User: The target is a Cro/Cl family transcriptional regulator from bacteria, and the binder is a 91-residue miniprotein.
Target sequence: MIKIHLRELMWEKNISAVQIQKETGIHATTVSRIINGKQQNLGLETLDKLCTVLDCKIQDLITYERVNK
Starting binder sequence: SPSYVYRYQLEFMVEAGGRILRAVEIFEAYSEKEREEKLEIMAEIAERVKEKARKKGVKYMINPLEHDDPEILEEALREAEEIPFWDYLNQ

Structure prediction before any mutation:
Amino acid sequence: MIKIHLRELMWEKNISAVQIQKETGIHATTVSRIINGKQQNLGLETLDKLCTVLDCKIQDLITYERVNK
Amino acid sequence: SPSYVYRYQLEFMVEAGGRILRAVEIFEAYSEKEREEKLEIMAEIAERVKEKARKKGVKYMINPLEHDDPEILEEALREAEEIPFWDYLNQ
């Protein structure tokens, strides 16, 4: 299962949703869906923008968790 | 004229004893006039929460969020820690 850790990174980095929207140009409703884990599709440009504004690596933002057994 | 629905969430987070407490306020508006009124109310609530958090000297974050799906708002309400958050903030 893929998890997006946007809310956690925002808290750790002290970066608000308003700042993300302003600096990345990502639509407000898209930022909200990502924060709430409801965004179905993320393009590479969106991922690049998020990692840039959060000053993080992609593995900090997105993790893949395989269910064993 | 066509109906249009604005859906907003104020998401509040405070650090309390190594925990992060989360609460939300939901606002819906069905006209541009009502939207402007709700945004003003949201700003007033946000300032009140900021003042309380600053007086406690705790880390906080307030996120005004816009939604196009009401199911996201319903889940946000279920996941919120309303009573612990407001009990802590109002101490």
Everything discussed here, the structures as well as the effects of mutations, comes from computation, and no binding measurement stands behind any of it. The starting binder is the first reference. I would like to ask, if you don't mind, whether R to L at position 22, on the binder's second strand, is bad news for the binding of the binder.

Reply: Neither good nor bad: predicted binding stays about the same, so the reference is unchanged. The binder's R22 lies against the target's R7, and two positive charges sit close together there. L22 removes that clash of charge but has no steady contact with the target. Elsewhere in the model, the binder's Q9 gains a hydrogen bond to the target's N36, and L65 packs on I35. Perhaps relief from the like charge and loss of the packing on R7 roughly cancel.

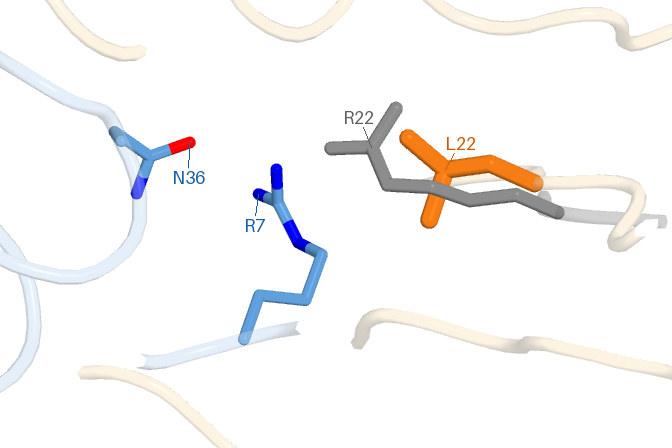
R to L at position 22, with the old side chain in gray, the new one in orange, and the target's R7 and N36 in blue. Only one of the repeated predictions is pictured each time, with dashes for its possible hydrogen bonds; the text goes by what most predictions agree on, which may be fewer bonds.

User: Does A to S at position 46, in the binder's first helix, improve binding, or is it a liability?

Reply: It is predicted to improve binding, and S46 is carried forward in the new reference. Yet neither A46 nor S46 has a steady contact with the target. The modelled changes are elsewhere: Q9 hydrogen-bonds to the target's N36, L65 packs on I35, and H67 also hydrogen-bonds to N36. The first two appeared with L22 as well, without a predicted gain, so they are weak evidence for the cause. The contacts leave this improvement largely unexplained.

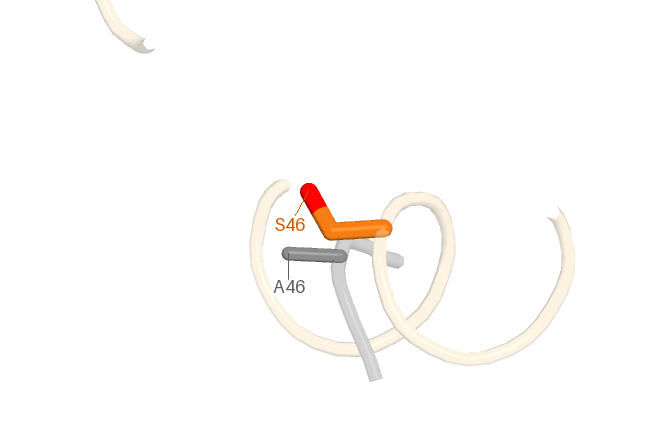
A to S at position 46, with no target residue close enough to be drawn.

User: I am working through a panel of designs and would really appreciate your view: does the pair E to F at position 15 and K to R at position 59 make the binder stick better to the target?

Reply: No, the pair is predicted to make binding worse, so the reference keeps E15 and K59. Both positions meet the target's W11. E15, on the first strand, packs on it, and so does F15. K59, in a loop, packs on W11 and hydrogen-bonds to its backbone, and R59 does both too. An aromatic ring beside a tryptophan might look attractive, but here it brings no new contact. The listed contacts don't explain the loss, and because the mutations came together, neither can be singled out.

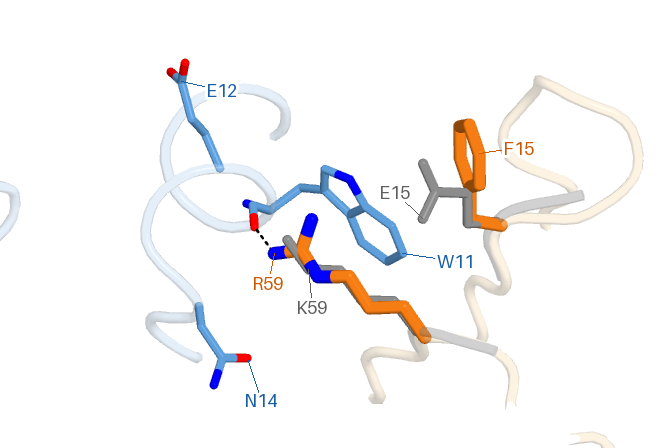
K to R at position 59 and E to F at position 15, shown with the target's W11, E12 and N14.

User: Would you kindly tell me whether the P to V variant at position 64, on the third strand, is a gain or a loss for binding, in your view?

Reply: Seemingly a gain, by prediction, and V64 joins S46 in the reference. In the starting design P64 packed on the target's V18, but in the reference it had already lost any steady contact, and V64 makes none either. The benefit is therefore not visible at the interface. Valine generally suits a strand better than proline does, so the mutation may help the binder hold its own shape, though the contacts cannot confirm that.

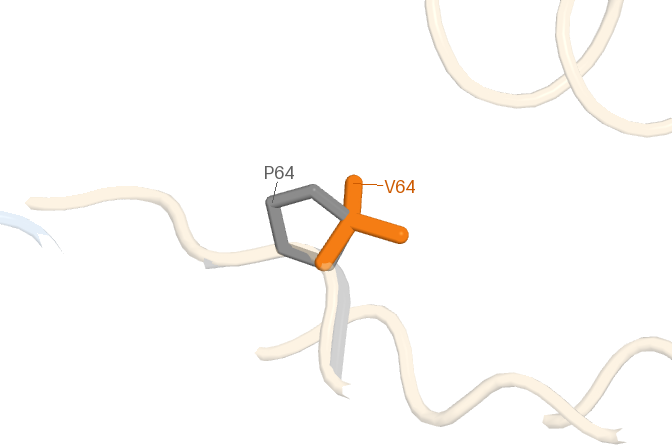
P to V at position 64, with no target residue close enough to be drawn.

User: Is M to Y at position 13, on the first strand, bad news for the binding of the binder?

Reply: Yes, very bad news: predicted binding falls a long way, and M13 stays. M13 packs on the target's R7 and W11. Y13 keeps both contacts and even adds a hydrogen bond to R7. Around it, though, the binder loses R22's packing on R7, M61's on N14 and I72's on R33. A likely reading is that the bulkier aromatic side chain disturbs its neighbors, and that one extra hydrogen bond doesn't repay the cost.

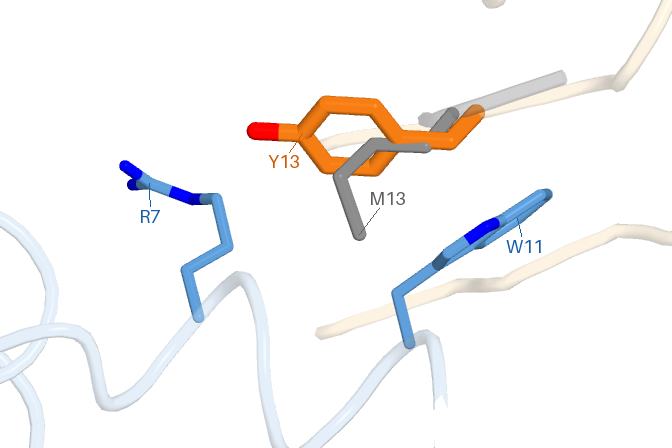
M to Y at position 13, shown with the target's R7 and W11.

User: Do I to V at position 20 and I to E at position 72, made together, improve binding, or are they a liability?

Reply: Together they are predicted to improve binding, and both enter the reference, alongside S46 and V64. On the second strand, V20 keeps I20's packing on the target's W11 with a slightly smaller side chain. The larger change is in the second helix. I72 packed on R33, N36 and K38. E72 gives up N36, still packs on R33 and K38, and forms a salt bridge with R33. The binder's E79 also gains a salt bridge with K38. Negative charge plausibly suits this basic patch better than a greasy side chain, but the trial doesn't separate the two mutations.

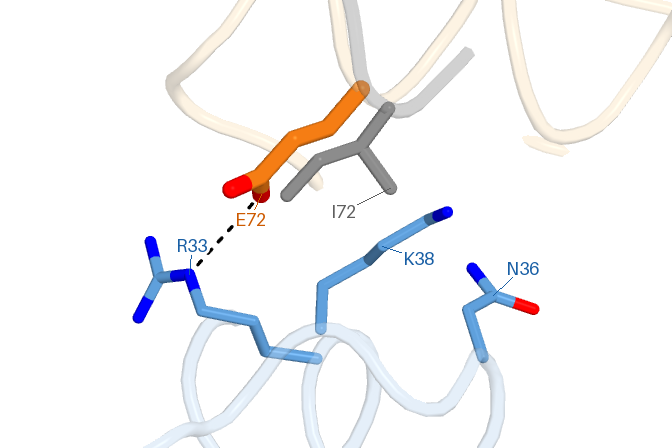
I to E at position 72, shown with the target's R33, N36 and K38.

User: Position 66 is on the third strand. Does E to L there make the binder stick better to the target?

Reply: No, it is predicted to make binding worse, and E66 remains. E66 packs on the target's A28, while its backbone hydrogen-bonds to S32. L66 keeps both and adds packing on T29, so there is more contact at the site itself. Farther off, the salt bridge between the binder's E79 and the target's K38 disappears. The loss of a negative charge near a basic part of the target may outweigh the added greasy contact.

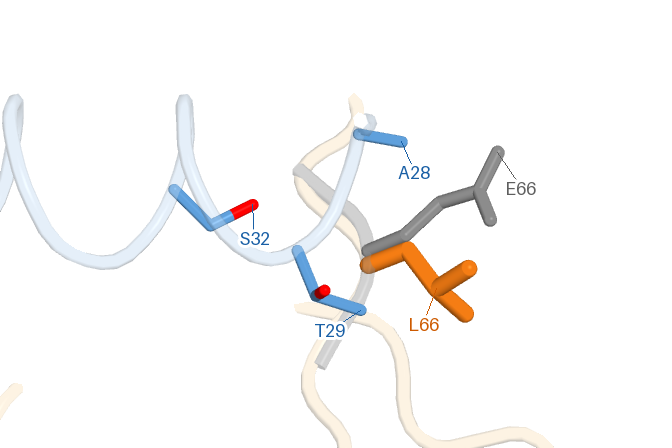
E to L at position 66, shown with the target's A28, T29 and S32.

User: Is the variant with E to K at position 40 and E to L at position 66 a gain or a loss for binding, in your view?

Reply: Seemingly a loss, again by prediction, so neither mutation is kept. E40 is in the first helix and has no steady contact with the target, and K40 has none either. L66 behaves as it did alone, packing on A28 and T29 with its backbone still bonded to S32. This time E79's salt bridge with K38 is not lost, yet the prediction is still worse. The loss of that bridge is therefore not needed for a poor result with L66.

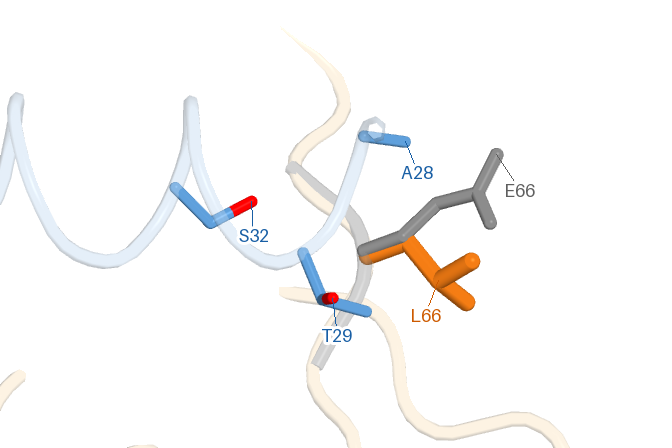
E to L at position 66, shown with the target's A28, T29 and S32.

User: What if E to L at position 66 is paired with D to E at position 68, in the neighboring loop? Is that bad news for binding?

Reply: Yes, it's bad news: the pair is predicted to bind worse than the reference, which stands. D68 packs on the target's T29 and forms a salt bridge with R33, and the longer E68 keeps both. L66 now packs on T29 but not A28, with its backbone hydrogen bond to S32 intact. Nearby, E72 loses its packing on K38, and E79 loses its salt bridge with the same residue. Since L66 alone is also predicted to be worse, this trial says little about E68 itself.

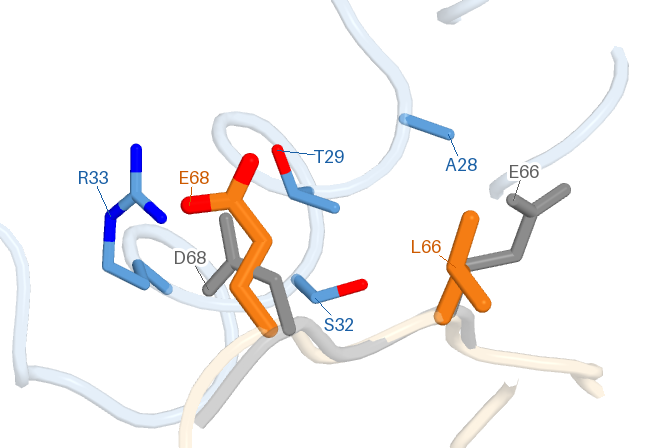
E to L at position 66 and D to E at position 68, shown with the target's A28, T29, S32 and R33.

User: Do E to S at position 66 and E to D at position 72 improve binding, or are they a liability?

Reply: As a pair, they're a predicted liability, and both glutamates stay. S66 keeps the backbone hydrogen bond to the target's S32 but loses the packing on A28. D72 keeps the salt bridge with R33 but no longer packs on R33 or K38. Both new side chains are shorter, which probably explains the lost packing. How much each contributes to the worse prediction is unknown.

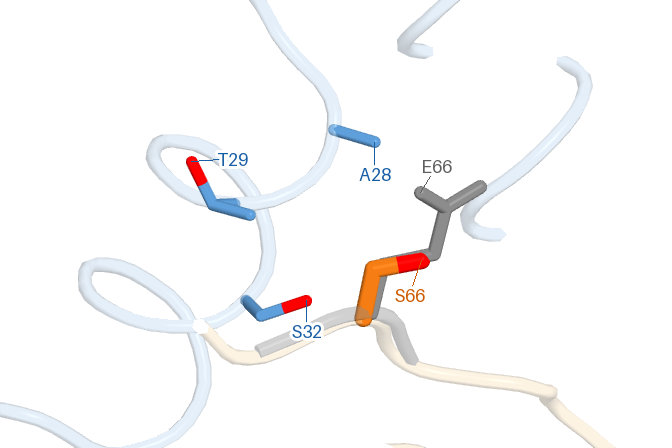
E to S at position 66, shown with the target's A28, T29 and S32.

User: Does combining Q to E at position 9, on the first strand, with E to L at position 66 make the binder stick better to the target?

Reply: No, it makes predicted binding far worse, and the reference doesn't change. Q9 hydrogen-bonds to the target's N36, and E9 keeps that bond. L66 again packs on A28 and T29, with its backbone held to S32. On contacts alone, this should look much like L66 by itself, yet the predicted drop is larger. That hints at a cost from E9, though the contacts don't show what it is.

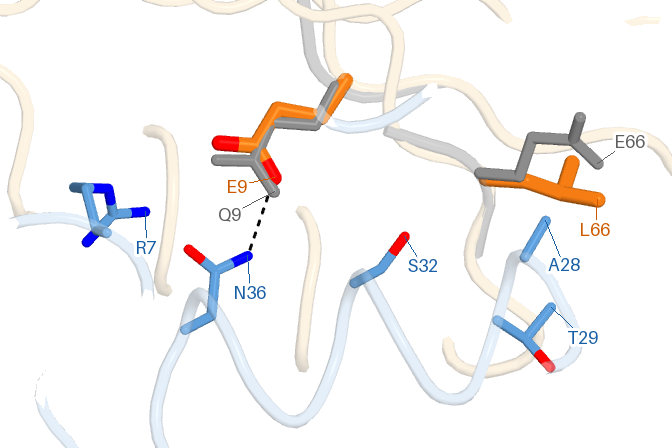
E to L at position 66 and Q to E at position 9, shown with the target's R7, A28, T29, S32 and N36.

User: Would you call the variant with Q to N at position 9 and H to N at position 67 a gain or a loss for binding?

Reply: Seemingly a heavy loss, according to the prediction, so Q9 and H67 are retained. N9 loses the hydrogen bond to the target's N36, plausibly because asparagine is shorter than glutamine. In its loop, H67 only lightly touches T29, S32 and N36, and N67 has no steady contact at all. The effects spread: M13 and R22 stop packing on R7, and D68 stops packing on T29, while M61 gains packing on I15. The two mutations can't be separated here.

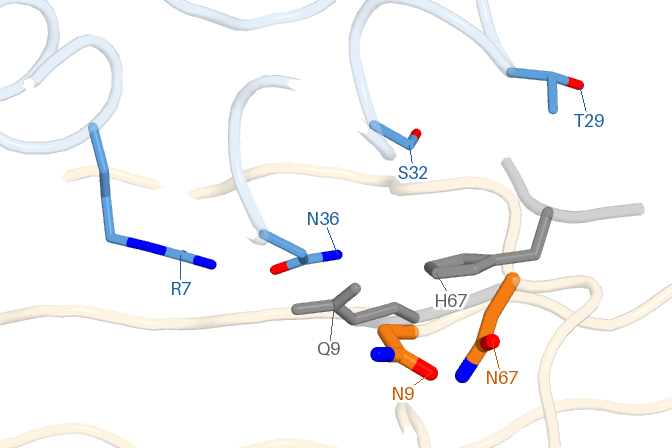
H to N at position 67 and Q to N at position 9, shown with the target's R7, T29, S32 and N36.

User: Is E to K at position 40, this time on its own, bad news for the binding of the binder?

Reply: No, neither good nor bad: predicted binding is about the same, and E40 stays in the reference. Neither side chain has a steady contact with the target, so even a reversal of charge changes little in the model. Distance from the interface is the probable reason.

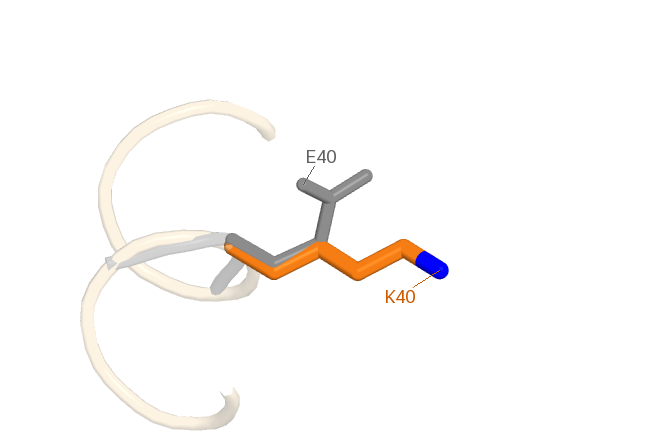
E to K at position 40, with no target residue close enough to be drawn.

User: Do E to L at position 66 and I to K at position 83, in the third helix, improve binding, or are they a liability?

Reply: They're a serious liability by prediction, far worse than the reference, and neither is adopted. L66 makes its usual contacts with A28, T29 and S32. Neither I83 nor K83 has a steady contact with the target. M61 gains packing on I15, while E79 loses its salt bridge with K38. The drop exceeds the one predicted for L66 alone, so K83 may add harm, perhaps by putting a charge where the binder itself prefers a greasy side chain. The target contacts can't settle that.

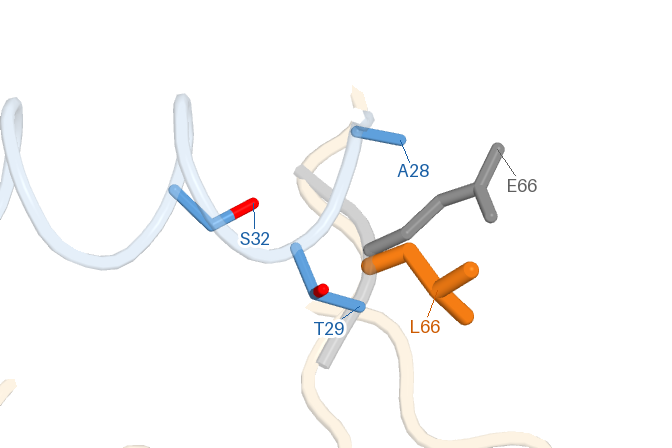
E to L at position 66, shown with the target's A28, T29 and S32.

User: And Q to E at position 9 alone: does it make the binder stick better to the target?

Reply: No, binding is predicted to get worse, so Q9 stays. E9 still hydrogen-bonds to the target's N36, which means the loss isn't explained by a missing contact. What changes is charge: a neutral side chain becomes negative, and that may be less welcome beside the neutral N36.

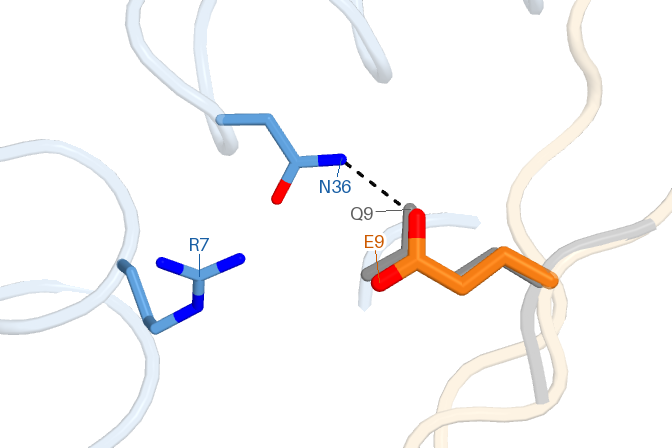
Q to E at position 9, shown with the target's R7 and N36.

User: In your view, is the Y to F variant at position 88, in the third helix, a gain or a loss for binding?

Reply: Seemingly neither; the prediction is a wash, and the reference keeps Y88. The mutation removes a hydroxyl group but leaves the aromatic ring. Neither version has a steady contact with the target, which fits the lack of effect.

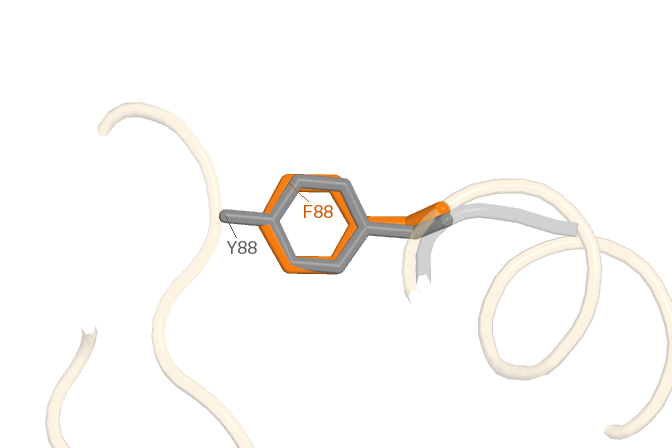
Y to F at position 88, with no target residue close enough to be drawn.

User: Is V to L at position 14, on the first strand, bad news for the binding of the binder?

Reply: No, neither good nor bad: predicted binding stays about level, and V14 is kept. V14 makes only slight contact with the target's W11, and so does L14. The extra bulk brings no firmer packing, which may be why little changes.

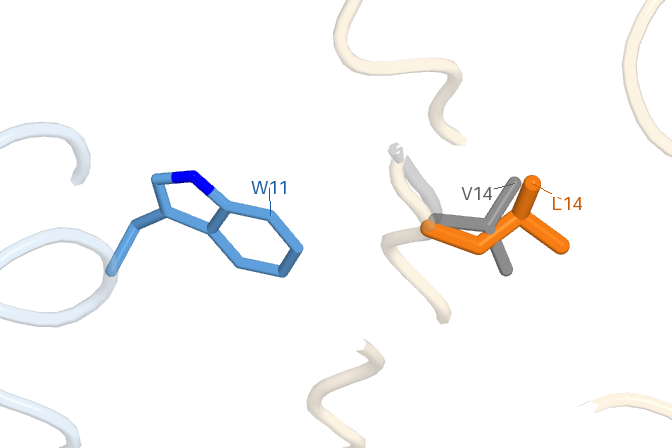
V to L at position 14, shown with the target's W11.

User: Which design is the overall best, then?

Reply: It is the reference carrying S46, V64, V20 and E72, and it is predicted to bind far better than the starting design.
Final binder sequence: SPSYVYRYQLEFMVEAGGRVLRAVEIFEAYSEKEREEKLEIMAEISERVKEKARKKGVKYMINVLEHDDPEELEEALREAEEIPFWDYLNQ

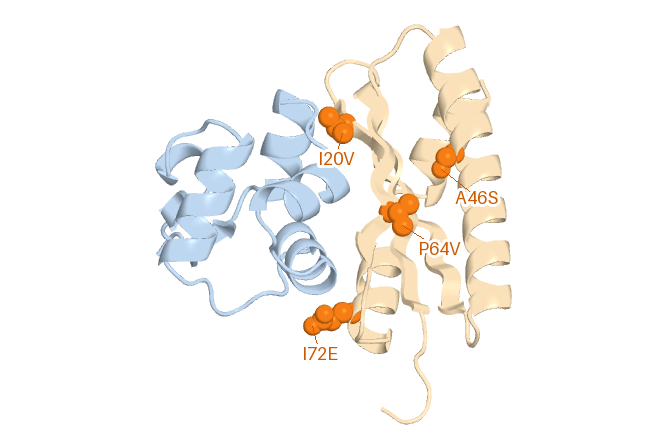
The whole final complex, with the target in pale blue, the binder in pale orange, and the side chains that differ from the start as orange spheres.

User: What does this target want from a binder?

Reply: The predictions favor a greasy center with acids around it. The target's W11 is the hub: M13, V20 and M61 pack on it, joined by E15 and by K59, which also hydrogen-bonds to its backbone. Position 13 favors flexible methionine over bulky tyrosine. At position 20, valine is at least tolerated, though it was tested only alongside E72. F15 and R59 look unfavorable as a pair.

The target's basic residues call for acids. E11 pairs with R7, D68 and E72 with R33, and E75 and E79 with K38. At position 72, glutamate both packs and pairs, while aspartate keeps only the pairing, though its own effect was never isolated. Position 66 favors glutamate: leucine is predicted to be worse alone, and serine worse when combined with D72.

Position 9 favors glutamine, neutral and long enough to reach N36. Glutamate is predicted to be worse even with the hydrogen bond intact, and asparagine loses the bond in a pair that fares much worse. N63 supplies another polar anchor, to the backbone of A17.

So the things to avoid are crowding around W11, trading E66 for greasy contact, and counting contacts as if each were a gain. Positions away from the target deserve care too: S46 and V64 are predicted to help without touching it, K40 and F88 change little, and K83 is suspect, though it was tried only with L66.